The target was a surface antigen domain-containing protein from Stappiaceae.

Target sequence: MLAACSPTASVKPDAQSNTVLTNQDQRLARGAFQNALEKSMSGKSVTWKNAATGASGSITPVKTWKTSAGVYCREYRERIRLASGQSQTNKGSACRSKGGTWQTA

Starting nanobody, numbered sequentially along the chain: QVQLQESGGGLVQPGGSLRLSCIASGRTSGIHAMGWFRQVPGKERTFVSGIDLDDGSTYYVNSVKGRFTISRDRAKNTVYLQMNSLKPEDTAVYYCAANEKYEPEEYWGQGTQVTVSS

Co-folded model of the target and the binder:
């Protein structure tokens, strides 16, 4: 029998009170980000939800422009909600790289 | 396409137990997460419990921790939610959900009613 090491009792009953995105949450979010910026019209959201953690989010492109160098860029709004109820709204911009992926500015 | 089918809902008295099942069928090899959400009329669907199918990690909302247990049968592409010590506040339609690894879309079942009343 292992020494009587038990988990600390100070953990709240919600042992998976997810206050940060897990690796799988981040993969889903990155997929939604790329999908929205590549394919969605401005104003149309792409959402994601992790059935394991209950985390969710959305990406909404807001406007699109092309730089003088011919690079496509988009402004977007992002919402993230954790199963704990914690939520966050962000705005940003990203530009399409030569490799075909959108990278934040 | 992935199709999810829930079963096991019903009417129970407070303190009772139910076991929900969710069977995934179709192109299931890419499913990485499955879980349960619940909805009362007029409110948003909320997370109850989920399981990461790659590493087995389980997650629970605080209000069900210690009363509900999620488990899986990998060979049957099935997840279970054992619901013990049920309370009237657990009354809802319970939905199964699943995700593929890199796809932002999720799959949903049709829902199964759980009613806890005396």
């Amino acid at each position: 029998m292992l020494a009587a090491c038990s988990p600390t009792a100070s953990v709240k009953p919600d042992a998976q009170s997810n206050t940060v995105l897990t690796n799988q949450d981040q993969r889903l979010a990155r997929g939604a980000f790329q999908n929205a910026l590549e394919k969605s019209m401005s104003g149309k959201s792409v959402t994601w939800k992790n059935a394991a953690t209950g985390a969710s989010g959305s990406i909404t492109p807001v406007k699109t422009w092309k730089t003088s160098a011919g690079v496509y860029c988009r402004e977007y709004r992002e919402r993230i909600r954790l199963a704990s109820g914690q939520s966050q709204t962000n705005k940003g911009s990203a530009c399409r790289s030569k490799g075909g992926t959108w990278q934040t500015a | 396409q992935v199709q999810l089918q829930e079963s096991g809902g019903g009417l129970v008295q407070p303190g009772g137990s139910l076991r929900l099942s969710c069977i995934a069928s179709g192109r299931t090899s890419g499913i990485h997460a499955m879980g349960w959400f619940r909805q009362v009329p007029g409110k948003e669907r909320t997370f109850v419990s989920g399981i990461d199918l790659d590493d087995g990690s389980t997650y629970y909302v605080n209000s069900v921790k210690g009363r509900f247990t999620i488990s899986r049968d990998r060979a049957k592409n099935t997840v279970y939610l054992q619901m013990n010590s049920l309370k009237p506040e657990d009354t809802a339609v319970y939905y199964c959900a699943a995700n593929e690894k890199y796809e932002p879309e999720e799959y949903w079942g049709q829902g199964t009613q759980v009613t806890v009343s005396s």

All structures and binding outcomes here were computed, not measured.

## Mutant 1

When G50->Y/D52->M/N99->D went into the binder, predicted affinity fell sharply, and no reliable pose emerged. Binder G50 and D52 in CDR2 had both grazed target A52, while N99 in CDR3 had hydrogen-bonded to the backbone of target A51. Tyrosine may have crowded this close approach, and aspartate lacks asparagine's donor group, but the effects could not be separated.

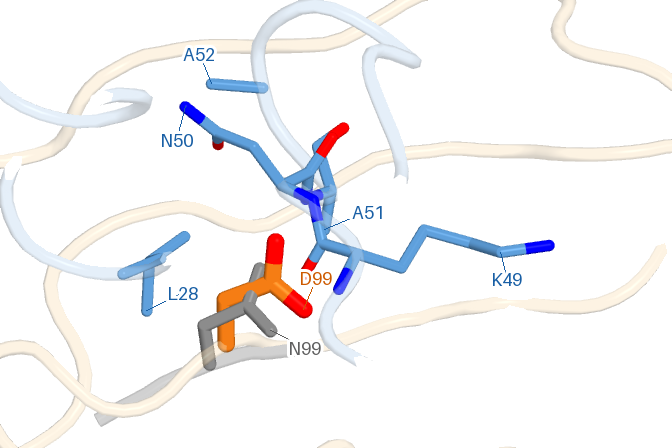
N99->D on the earlier pose near target K49, N50 and A51, with the old side chain gray, the new one orange and target residues blue. Only one of the repeated predictions is pictured each time, with dashes for its possible hydrogen bonds; the discussion ignores those that don't recur across predictions.

## Mutant 2

Of the starting design and the T58->K/E105->D mutant, the better predicted binder was the mutant, which became the current lead. Binder position 58 in CDR2 lost a faint contact with target Q16, and position 105 in CDR3 had no stable contact before or after. Binder K101 moved near the similarly charged target R27. None of this explained the gain.

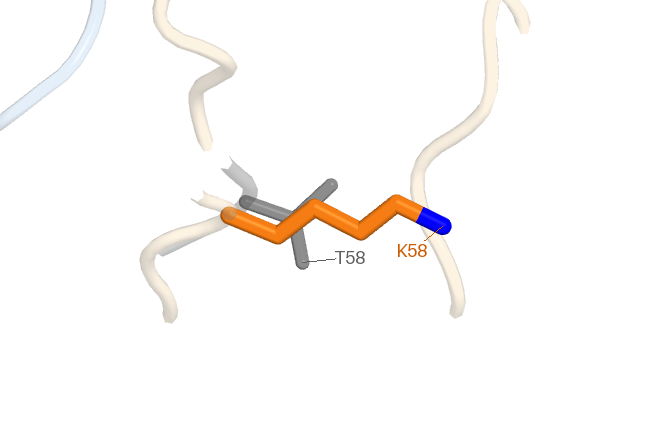
T58->K, with no target residue close enough to draw.

## Mutant 3

Flag on H32->G: a predicted affinity gain, so the edit was carried forward. In CDR1, histidine had made a backbone hydrogen bond to target Q24, which glycine only brushed. Binder F37 stopped packing on target A51, and K101 drew away from target R27. Relief of that like-charge pairing may have outweighed the lost contacts.

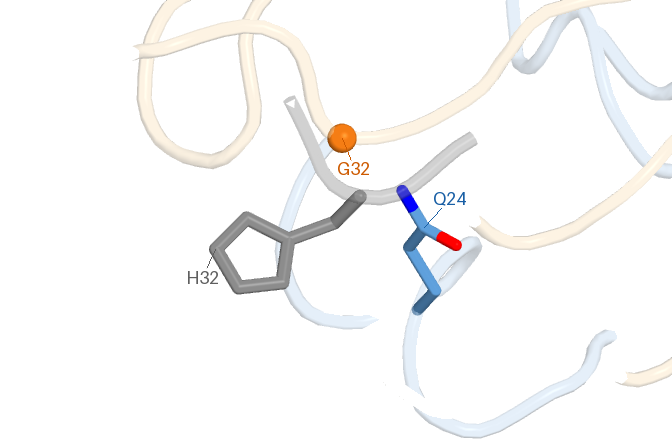
H32->G beside target Q24.

## Mutant 4

With L53->W/N99->L/E106->I in the binder, predicted affinity dropped steeply, and the model found no convincing pose. Binder L53 in CDR2 had made no lasting contact, and E106 in CDR3 had only skimmed target W48 and K49. N99 had rested against target N50 and bonded to the A51 backbone. A leucine side chain cannot make that bond, so this edit was the likeliest suspect.

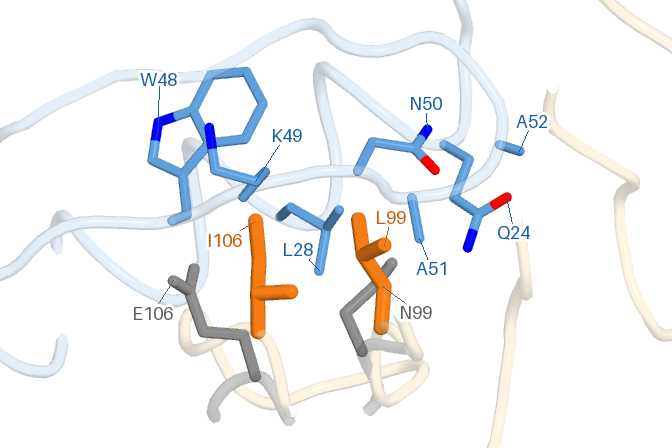
N99->L and E106->I on the earlier pose, near target W48, K49, N50 and A51.

## Mutant 5

Between the current lead and G50->P/Y59->D, the lead was by far the better predicted binder, and the mutant had no dependable pose. Binder G50 had shared a backbone-to-backbone hydrogen bond with target A52, and Y59, also in CDR2, had covered target T22, A52 and T53. Proline restricts the backbone and lacks an amide hydrogen, while aspartate replaces a broad ring with a small charge. Either could have disrupted binding at this loop.

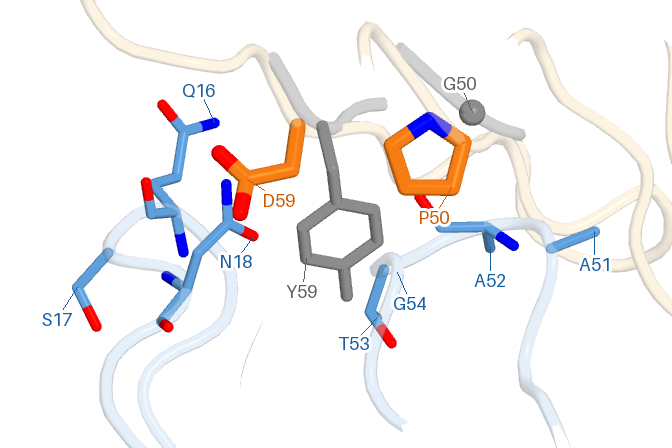
Y59->D and G50->P on the earlier pose, near target Q16, A51, A52 and T53.

## Mutant 6

Y59->L/E103->D/P104->K was flagged for a large predicted loss, and the pose shifted. In CDR3, P104 had sat against target A32, V46 and W48, whereas lysine reached target E38 through a salt bridge and a backbone hydrogen bond, and lay against Y72 and W102. Binder position 103 moved from the edge of target L28 to Y72. Position 59 left target T22, A52 and T53 and merely grazed K44. The new polar contacts apparently did not repay the loss of the original packing.

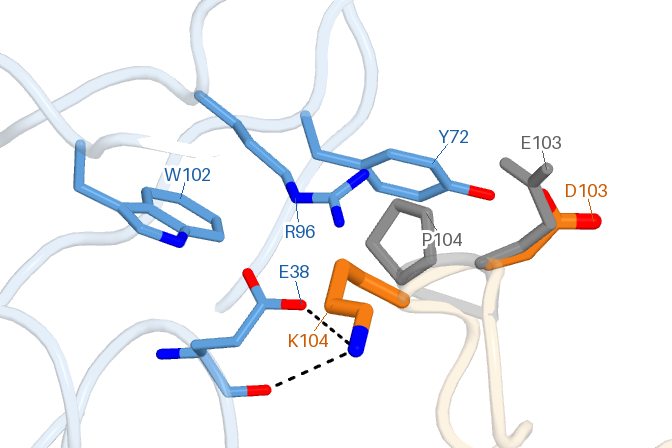
P104->K and E103->D near target E38, Y72, R96 and W102, with the old binder laid onto the new pose.

## Mutant 7

When E106->A went in alone, predicted affinity held about level, and the current lead stayed. The glutamate's light contacts with target W48 and K49 disappeared, while binder N99 gained a hydrogen bond to the K49 backbone. Despite the nearby lysine, the acid at 106 seemed dispensable.

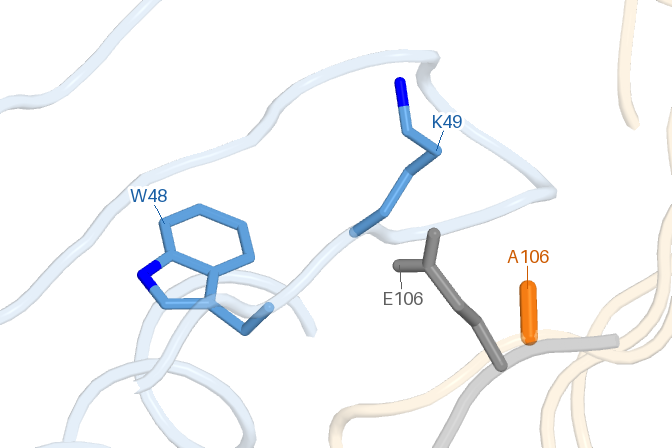
E106->A beside target W48 and K49.

## Mutant 8

Of the current lead and the CDR3 mutant A98->V/K101->R, the lead was predicted to bind better. Valine, like alanine, made only slight contact with target A51, although binder F37 regained its packing there. Lysine had brushed target L28, and arginine also reached Q24 and R27. Bringing a positive charge back toward R27 may have hurt, but the valine's share was unknown.

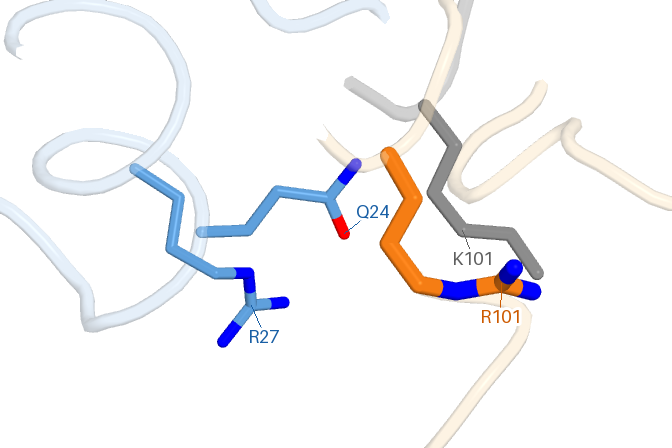
K101->R near target Q24 and R27.

## Mutant 9

Flag on A97->Q/E103->P: a severe predicted loss, with no trustworthy pose. Binder A97 had lightly touched target A51, and E103 had done the same at target L28. Such faint contacts explained little. Glutamine may have been too long for the base of CDR3, or a second proline beside P104 may have distorted the loop.

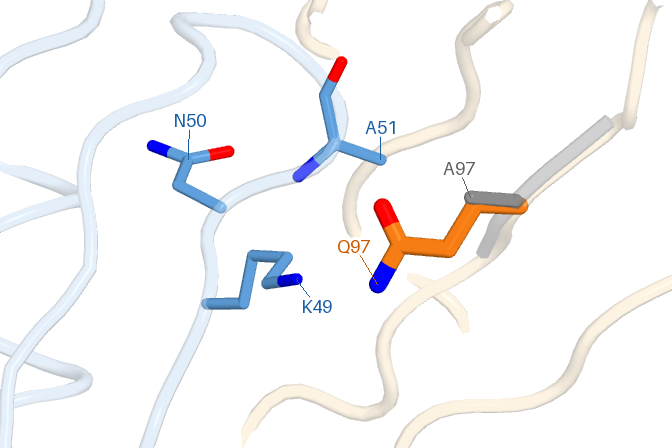
A97->Q near target K49, N50 and A51.

## Mutant 10

Putting G35->Y/Y59->L/N99->D into the binder cut predicted affinity drastically and left the pose unresolved. G35 in CDR1 had lain just within reach of target A51, where a tyrosine ring probably had little room. The other edits removed the binder's aromatic cover over target T22, A52 and T53 and its amide donor to the A51 backbone. All three acted on the same target loop, so none could be singled out.

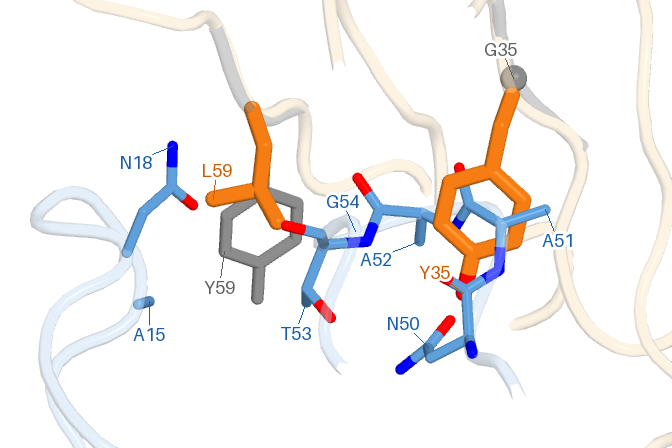
Y59->L and G35->Y on the earlier pose, near target N50, A51, A52 and T53.

## Mutant 11

Set against the Y102->G mutant, the current lead was the better predicted binder. This CDR3 tyrosine had only skimmed target G31, and glycine made no stable contact. Binder N99 also lost its packing on target N50, suggesting that in this sequence the tyrosine helped mainly by shaping the loop.

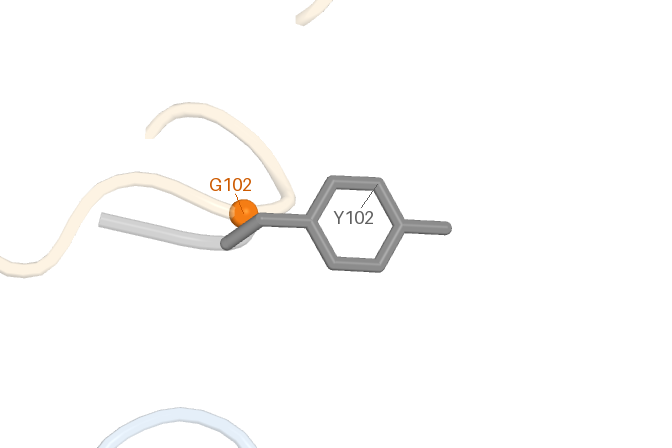
Y102->G, with no target residue close enough to draw.

## Mutant 12

G35->S/G50->S drew a flag for a large predicted loss, and the binder took a different pose. Neither serine kept a steady contact, so G35's touch on target A51 and G50's backbone bond with target A52 were both gone. Even a small side chain seemed to be too much at one or both positions.

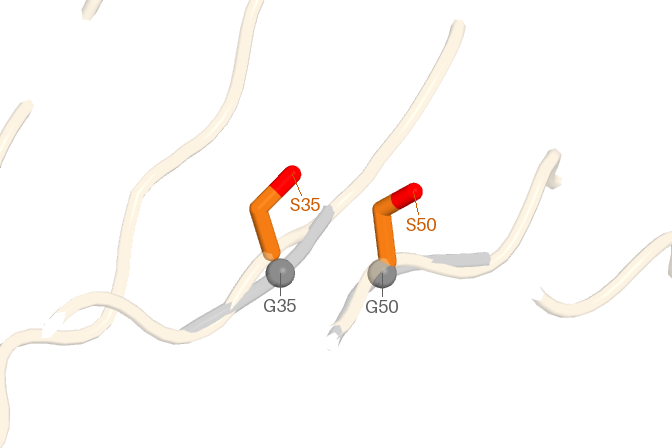
G50->S and G35->S, with the old binder laid onto the new pose and no target residue close enough to draw.

## Mutant 13

When G35->A/D52->Y/Y102->A entered the binder, predicted affinity plunged, and no credible pose remained. The original contacts had all been light: G35 with target A51, D52 with target Q24 and A52, and Y102 with target G31. Added bulk near the target's two alanines was a plausible cause, though losing the tyrosine at 102 may have contributed.

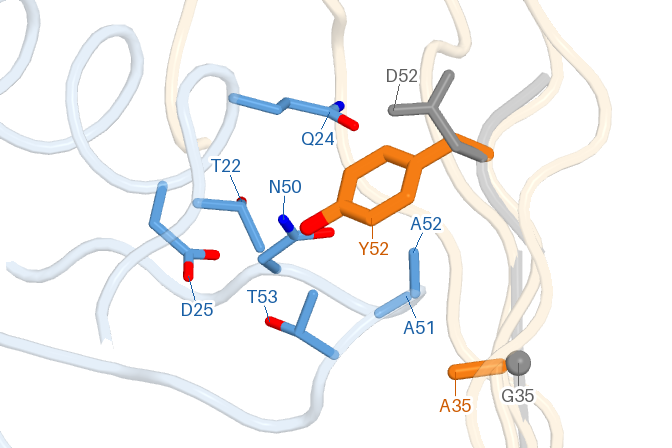
D52->Y and G35->A on the earlier pose, near target Q24, N50, A51 and A52.

## Mutant 14

Of the current lead and I51->V, neither was clearly the better predicted binder, so isoleucine stayed. Both residues at this CDR2 position just grazed target A52. Valine kept the branched, hydrophobic character, and the missing carbon apparently mattered little.

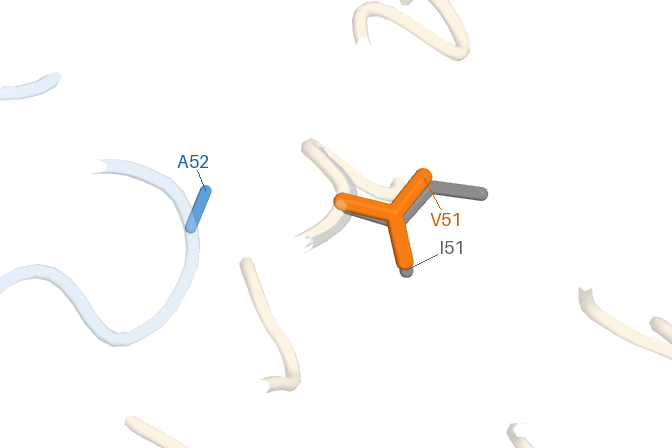
I51->V beside target A52.

## Mutant 15

Flag on K101->E/Y102->G/E106->A: a predicted gain, and all three edits passed into the current lead. Binder positions 101 and 102 lost their faint contacts with target L28 and G31, while A106 still brushed target K49. Binder N99 and P104 each gained a hydrogen bond to the K49 backbone, and F37 packed on target A51 again. In exchange, binder A33 lost its packing on A51, and N99 lost its packing on N50.

Alone, Y102->G had been unfavorable and E106->A neutral, so the gain presumably depended on K101->E or on the combination. Glutamate may have suited the neighborhood of target R27, though no salt bridge appeared, and a more flexible CDR3 may have settled closer to the target strand.

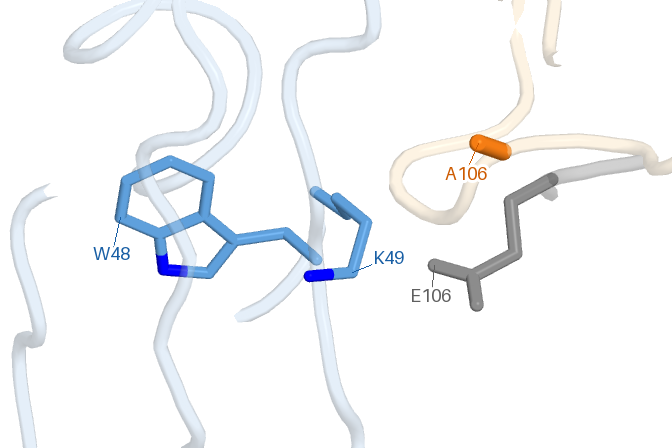
E106->A beside target W48 and K49.

## Mutant 16

With G50->S/D52->E/D105->I in the binder, predicted affinity fell far below the current lead's, and no pose was reliable. Binder D105 had by then come to hydrogen-bond with target T47 and rest against T47 and W48. An isoleucine side chain could not supply that bond. The other edits enlarged two binder residues that had lightly touched target A52, so crowding was also possible.

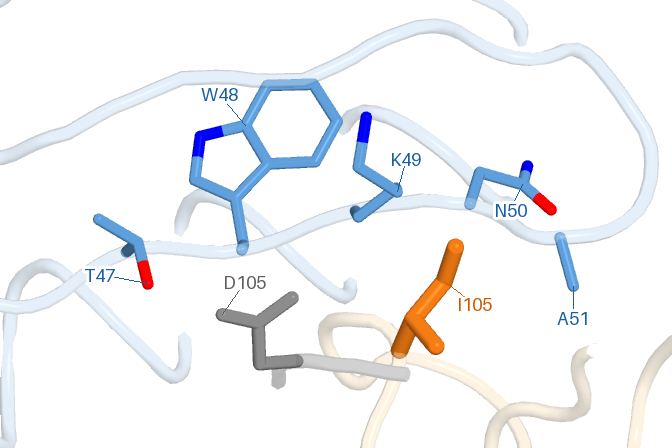
D105->I on the earlier pose, near target T47, W48 and K49.

## What the predictions favored

The best design was mutant 15, carrying H32->G/T58->K/K101->E/Y102->G/E105->D/E106->A. It had a confidently modelled interface and was predicted to bind far better than the start.

Final sequence: QVQLQESGGGLVQPGGSLRLSCIASGRTSGIGAMGWFRQVPGKERTFVSGIDLDDGSKYYVNSVKGRFTISRDRAKNTVYLQMNSLKPEDTAVYYCAANEEGEPDAYWGQGTQVTVSS

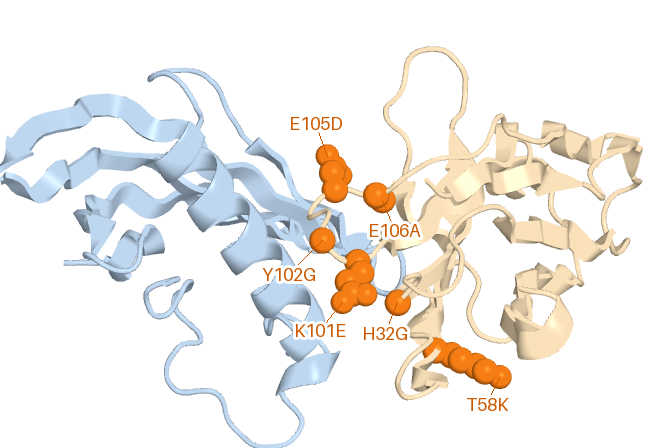
The final complex, with the target pale blue, the binder pale orange and side chains that differ from the start shown as orange spheres.

The predictions favored a close fit around the target's strand and loop from T47 to G54. In the binder's CDR3, an amide at 99 bonded to the K49 and A51 backbone, and proline at 104 packed on A32 and W48 while pairing its backbone with K49. Aspartate at 105 bonded to T47. Binder A33 and the aromatic F47 and Y59 enclosed target A52, while F37 and W108 lay against target K49, and E44 formed a salt bridge with target R81. Binder positions 33, 37, 44, 47 and 108 were never edited, so their roles rested on modelled contacts alone.

The predictions also favored glycine at binder 32, 35 and 50, while tolerating valine at 51 and alanine at 106. They argued against added bulk facing target A51 and A52, against replacing N99, Y59 or P104 and, more tentatively, against positive charge near target R27. Each warning came from combined edits or indirect evidence, making it firmer for the region than for any single residue.